Target, a bacterial nucleotidyltransferase domain-containing protein: MIKQKYQKELNKLSKQIIENYKPEKIILFGSLANGKIGEDSDIDLLVVKNTKKDYWQRVKDISKAIGNISIDVPKDIINITPKELKHRLSIGDYFVKDIINHGKVIYEKH
Starting binder, a nanobody: EVQLVESGGGLVQAGGSLRLSCVASGITSDFEFAAWYRQPPGNERDWVATILDDMTFYADSVKGRFTVSRDNAKNTLYLQMNSLEPEDTATYYCWDVGANIWGQGTLVTVSS

Residues are numbered sequentially along each chain shown, not by an antibody scheme. The structures and binding effects described here are computed estimates, and only experiments could confirm them.

The nanobody sat on a mixed surface of the target. One side was a helix offering L10, N11, S14, K15 and I18; the other was a strand running from K104 to E108, with L28 and L32 nearby. In the starting model, binder F33 (CDR1) filled a greasy patch around L10 and I106, and W95 (CDR3) covered L28, K104 and I106. In CDR2, L52, D53, M55 and F57 lined the helix, with D53 forming a salt bridge to K15. Binder Y37 and T50 hydrogen-bonded to the strand's backbone.

Each round tried one or two swaps on the baseline, the best design so far. A swap was carried forward only if the prediction improved.

## Round 1: W95V + V97L

Both swaps fell in CDR3. W95 lay across target L28, K104 and I106, while V97 made only light contact with L10 and I106. The pair was predicted to bind far more weakly, and the baseline stayed put. The model found no reliable placement for either new side chain. Valine is much smaller than tryptophan and has no ring, so lost coverage at 95 may have contributed, though the two swaps were not separated.

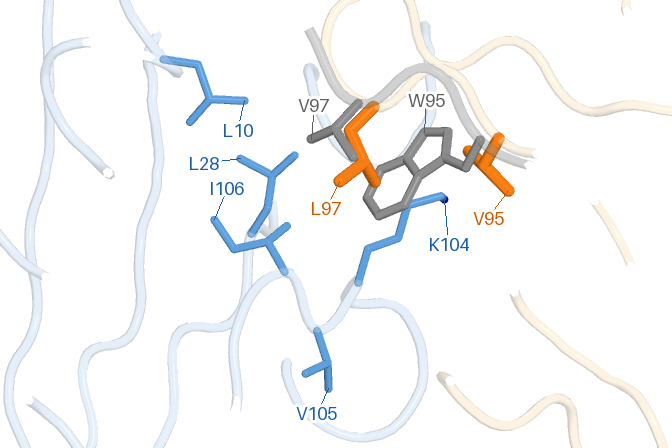
W95V + V97L near target L10, L28, K104, V105 and I106, with old side chains gray, new ones orange and target residues blue. These views use one predicted model apiece and draw its polar contacts as dashes; the discussion ignores those that don't recur across predictions.

## Round 2: L52P + G98H

L52, in CDR2, rested against target N11, S14 and K15. G98, in CDR3, only grazed K3 and Q7. The modelled interface deteriorated severely, so neither swap was kept. No dependable pose emerged to show new contacts. Proline restricts the backbone and may have disturbed the CDR2 loop, but histidine at 98 could equally be to blame.

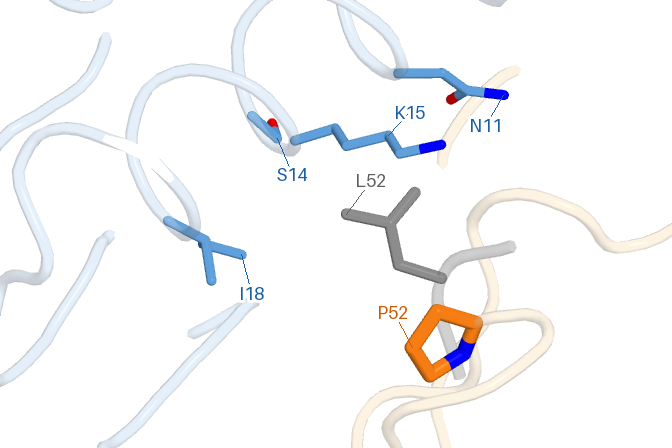
L52P, laid onto the earlier design's pose, near target N11, S14, K15 and I18.

## Round 3: F57E + N100D

F57, in CDR2, lay against target I18 and Y107. N100, in CDR3, used its side chain to hydrogen-bond to the backbone of L32. Together the swaps were predicted to be highly damaging, and the baseline was unchanged. The binding pose was no longer trustworthy. Glutamate put a charge where a greasy ring had met I18, a plausible cost, but the round could not say which swap mattered more.

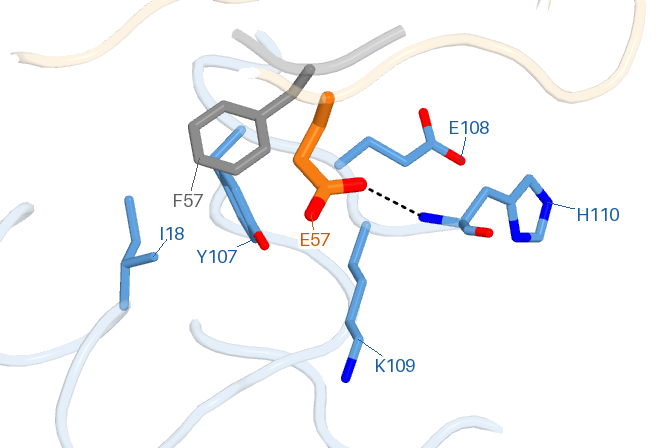
F57E near target I18, Y107, E108, K109 and H110.

## Round 4: F57S

The same CDR2 position was tried alone, with small, polar serine replacing the phenylalanine that touched I18 and Y107. This swap was predicted to be advantageous, by a plain margin, and S57 joined the baseline. Serine kept contact with Y107, and its side chain hydrogen-bonded to the backbone of E108. Neighboring M55 now reached I18. The new polar bond probably helped offset the lost ring.

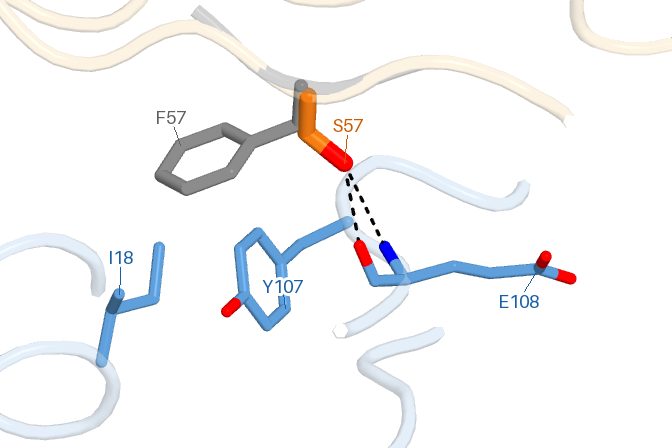
F57S near target I18, Y107 and E108.

## Round 5: M55L + Y58F

Both residues were in CDR2. M55 now touched target K15, I18 and E19, whereas Y58 had no steady target contact. The modelled interaction got clearly stronger, and both swaps were carried forward. L55 concentrated on I18, F58 lightly met E108 and H110, and binder E32 gained a hydrogen bond to N11. Leucine is a good greasy match for isoleucine, but the gain belongs to the pair, since neither swap was tested alone.

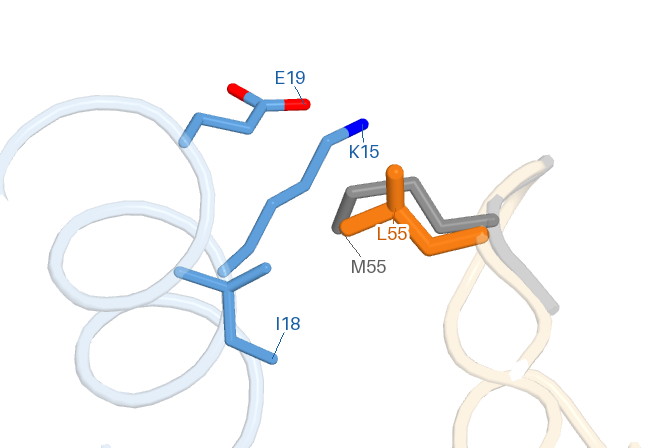
M55L near target K15, I18 and E19.

## Round 6: F33L

F33, in CDR1, was in contact with target L10, N11, S14 and I106. Leucine is also greasy, but smaller and without a ring. On this baseline the variant was predicted to bind far more weakly, so F33 remained. The model gave no reliable new contacts. Less coverage of that patch is a reasonable explanation.

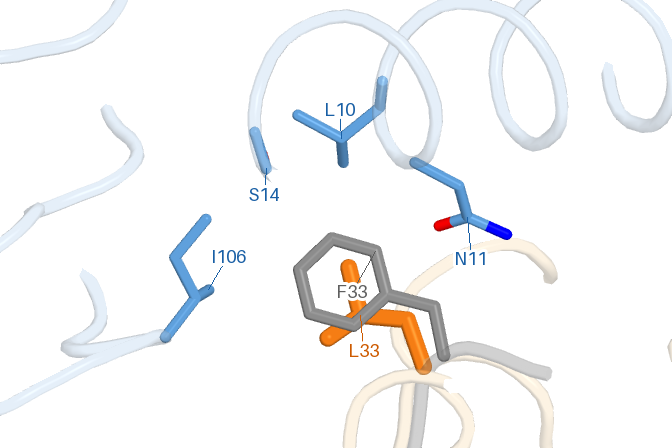
F33L near target L10, N11, S14 and I106.

## Round 7: E32R + A99D

E32, in CDR1, hydrogen-bonded to target N11 and lay against it. A99, in CDR3, just brushed Q7. The modelled interface became much worse, and both swaps were dropped. R32 kept only a glancing touch on N11, while D99 came lightly near K3 and Q7. Elsewhere, D53 no longer lay against K15, and W95 lost L28. The missing hydrogen bond at 32 may have hurt; an aspartate near a lysine would not, by charge alone, explain the decline.

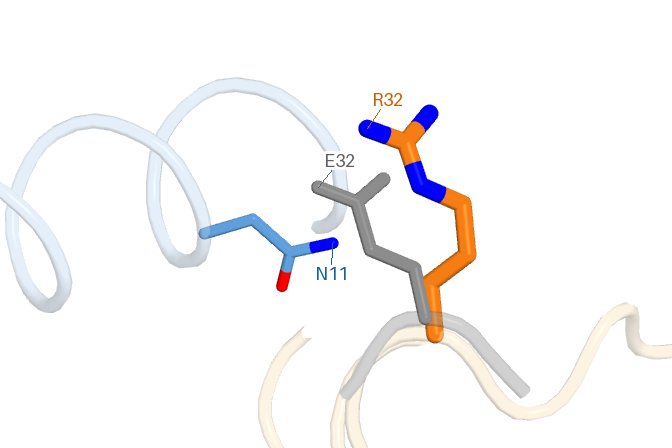
E32R near target N11.

## Round 8: D53E + S57D

These CDR2 residues both had polar roles: D53 made a salt bridge with target K15, and S57 touched Y107 and hydrogen-bonded to the backbone of E108. The pair was predicted to be severely damaging, leaving the baseline intact. No credible pose was recovered. D57 would place a negative charge near acidic E108, a likely problem. D53E kept its charge but lengthened the side chain, and its share of the loss is unknown.

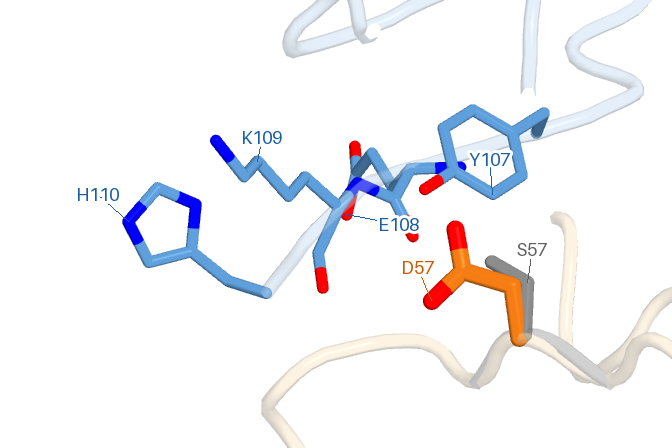
S57D, laid onto the earlier design's pose, near target Y107, E108, K109 and H110.

## Round 9: F33L + N100R

F33L returned, now with a partner in CDR3. F33 still covered L10, N11, S14 and I106; N100 touched I37 and hydrogen-bonded to the backbone of L32. This time the combination was predicted to bind more tightly, by a plain margin, and both swaps entered the baseline.

The binder shifted on the target. L33 kept L10 and I106, while R100 lay against G35. D30 gained a hydrogen bond to Q7 and D53 one to N11, and T50 moved its bond from the backbone of I106 to that of V105. In exchange, E32 lost its contacts with N11, and W47 lost Y107. Since F33L had failed alone, its success here seems to depend on R100, perhaps through the shifted pose. N100R alone was never tested.

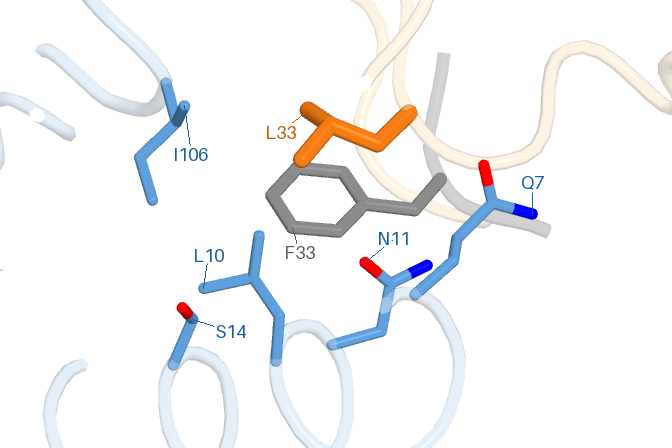
F33L near target Q7, L10, N11, S14 and I106.

## Round 10: S57F + F58Y

Both CDR2 swaps restored starting residues. S57 touched Y107 and E108 and hydrogen-bonded to the latter's backbone; F58 barely met E108. The modelled interaction got far weaker, so S57 and F58 stayed. F57 regained I18 and Y107, but the hydrogen bond was gone, L55 was displaced from I18, and Y58 had no steady contact. The bulky ring may have competed with L55 for the same greasy spot.

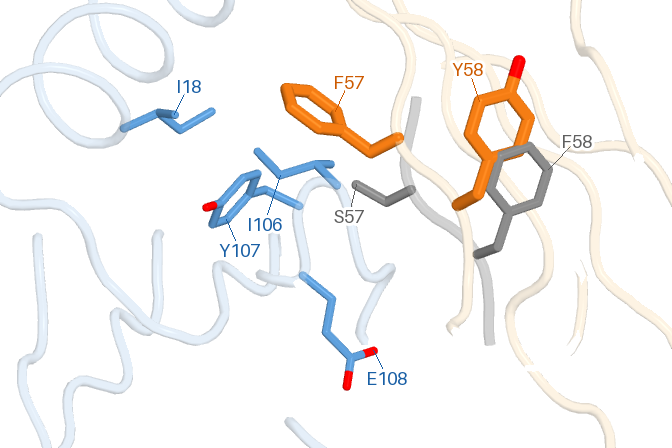
S57F + F58Y near target I18, I106, Y107 and E108.

## Round 11: S29N + L52W

S29, in CDR1, lightly touched target K3. L52, in CDR2, lay against N11. With both changed, binding was predicted to be much weaker, and the baseline held. The model offered no confident arrangement. Tryptophan is far bulkier than leucine and may not have fitted beside the helix, though S29N was not ruled out as a contributor.

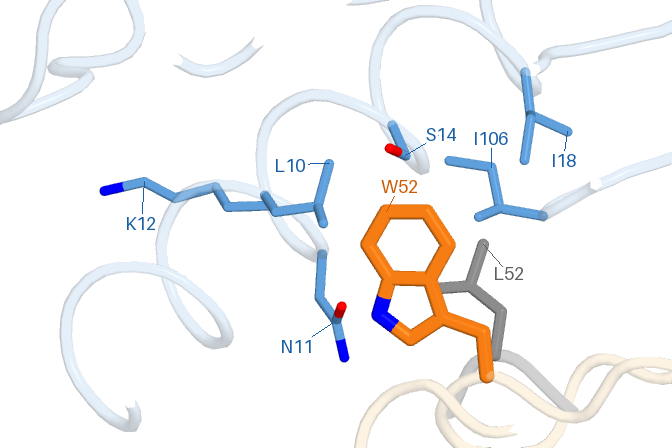
L52W, laid onto the earlier design's pose, near target L10, N11, K12, S14, I18 and I106.

## Round 12: T50F + V97Y

T50, in CDR2, touched target I106 and hydrogen-bonded through its side chain to the backbone of V105. V97, in CDR3, rested on Q7. Changing both was predicted to be highly damaging; neither swap was retained. The resulting pose was unreliable. Phenylalanine cannot replace threonine's side-chain hydrogen bond, while tyrosine added bulk at 97. Either could have contributed.

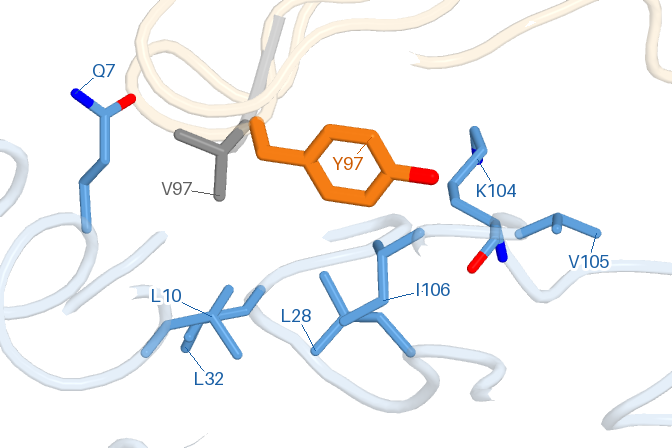
V97Y, laid onto the earlier design's pose, near target Q7, L10, L28, L32, K104, V105 and I106.

## Round 13: T50K + W95Y

T50 had the same contacts with V105 and I106, and W95 covered L28 and K104. The modelled interface again deteriorated sharply, and the baseline went on unchanged. No firm contacts could be read from the variant. Lysine brought length and charge beside greasy I106, while tyrosine offered a smaller ring than tryptophan. Their effects remained tangled.

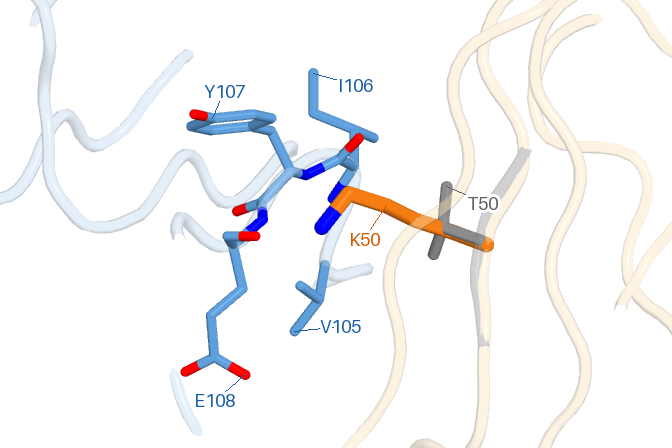
T50K, laid onto the earlier design's pose, near target V105, I106, Y107 and E108.

## Round 14: L33F + R100L

This pair restored phenylalanine in CDR1 and put leucine in CDR3. L33 touched L10 and I106; R100 lay against G35. The variant was predicted to bind far more weakly, so L33 and R100 were kept. F33 actually regained N11 and S14, and L100 reached L32 and I37, but the pose shifted and the hydrogen bonds from D30 to Q7 and D53 to N11 disappeared. Those polar losses may have outweighed the added greasy contact.

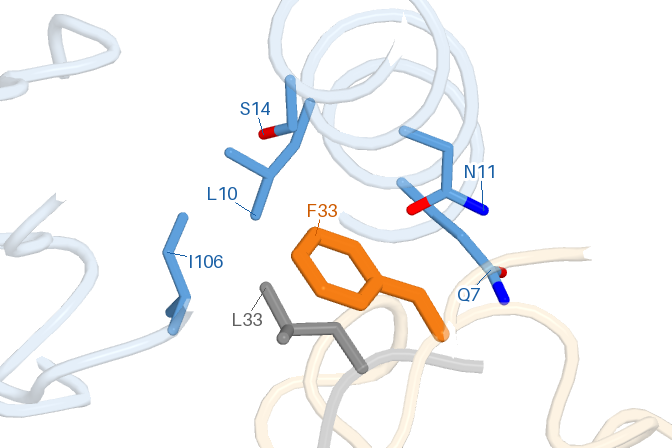
L33F near target Q7, L10, N11, S14 and I106.

## Round 15: S29I + L52A

S29 still grazed K3, and L52 lay against N11. The double swap was predicted to be severely damaging, and was set aside. Its pose could not be trusted. Alanine is much smaller than leucine and would cover less of the helix; isoleucine also removed a polar group near K3. The round did not separate them.

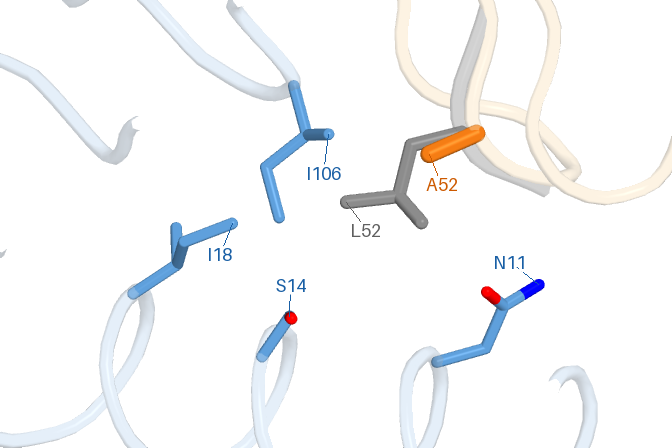
L52A, laid onto the earlier design's pose, near target N11, S14, I18 and I106.

## Round 16: T28V + L52F

T28, in CDR1, made slight contact with target Q4, while L52 held its place against N11. Predicted binding fell heavily, and the baseline survived. Again the model reached no clear pose. The larger, flat ring of phenylalanine may have suited the leucine's space poorly, with T28V a less obvious but untested suspect.

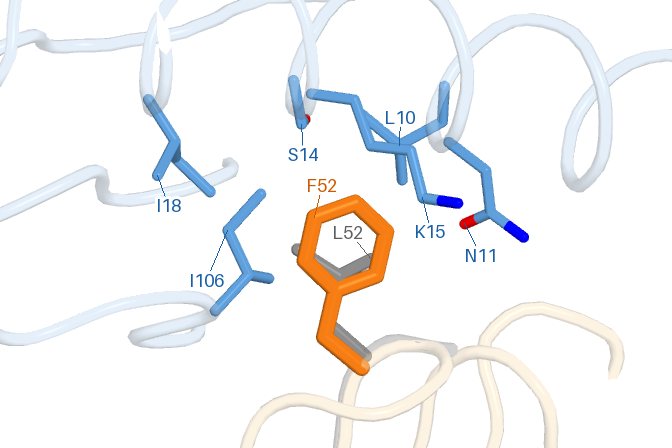
L52F near target L10, N11, S14, K15, I18 and I106.

## Round 17: S57F

Phenylalanine was tried at 57 again, this time alone and with F58 in place. S57 touched Y107 and E108 and hydrogen-bonded to the latter's backbone. The swap was predicted to be strongly damaging, and S57 stayed. No dependable contacts replaced the old ones. Loss of the serine's hydrogen bond is a likely factor, and the result showed that S57F was harmful without F58Y.

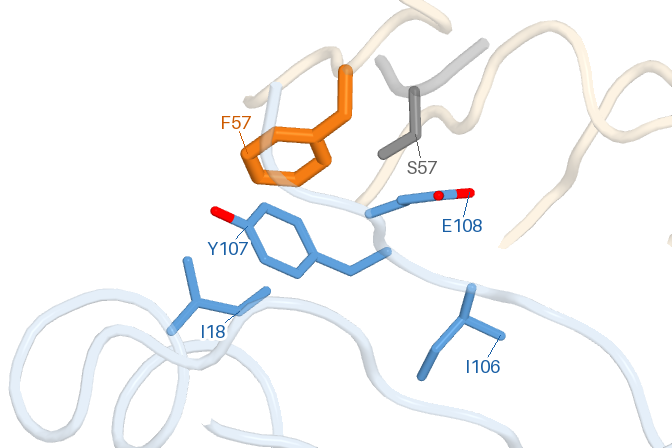
S57F near target I18, I106, Y107 and E108.

## Round 18: E32I + W95F

E32 hydrogen-bonded to N11 through its own backbone, and W95 covered L28 and K104. Together the swaps made the modelled interaction much weaker, so both were rejected. No reliable pose was available. Phenylalanine's smaller ring might have covered less surface at 95. The contacts do not explain a cost for E32I, because a backbone bond does not directly require a particular side chain.

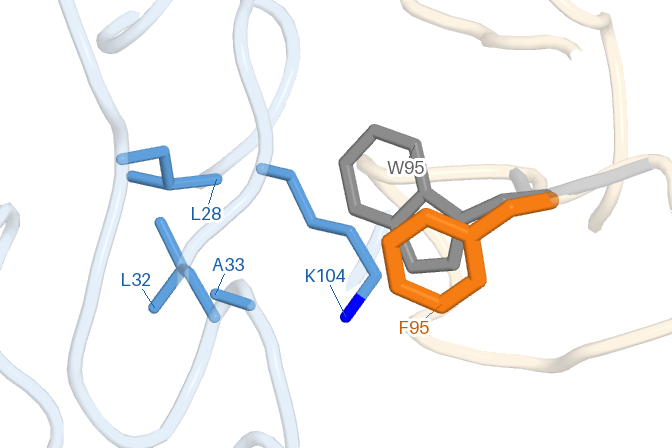
W95F, laid onto the earlier design's pose, near target L28, L32, A33 and K104.

## What this target wants from a binder

The final baseline carried F33L, M55L, F57S, Y58F and N100R, and was predicted to bind far more tightly than the starting design.

Final binder: EVQLVESGGGLVQAGGSLRLSCVASGITSDFELAAWYRQPPGNERDWVATILDDLTSFADSVKGRFTVSRDNAKNTLYLQMNSLEPEDTATYYCWDVGARIWGQGTLVTVSS

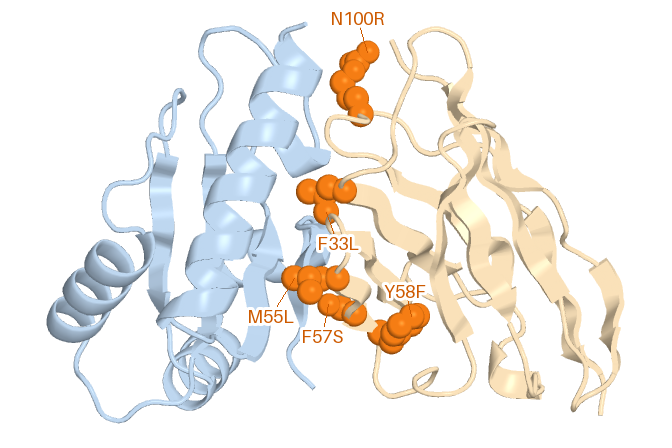
The whole final complex, with the target pale blue, the binder pale orange and the changed side chains as orange spheres.

The predictions favored a small, uncharged polar residue at binder position 57, where serine could reach the backbone of E108. Phenylalanine lost there even when tested alone; glutamate and aspartate also lost, but only alongside other swaps. Leucine at 55 suited greasy I18, although its gain came with Y58F.

Position 33 needed a greasy side chain against L10 and I106, but the best choice depended on its surroundings: leucine failed alone and succeeded with R100. These two positions are best designed together.

Tryptophan at 95, over L28 and K104, and leucine at 52, beside N11, looked worth keeping. Every replacement tried at either position lost, though always with a second swap. T50 likewise appeared valuable for its bond to the strand's backbone, with the same caution.

Around these, the final model favored acidic side chains facing lysines, with D53 near K15 and D96 near K3, and a polar D30 for Q7. What to avoid, on these predictions, is bulk at 57, added negative charge near E108, and any swap that gains greasy contact by giving up the hydrogen bonds holding the pose.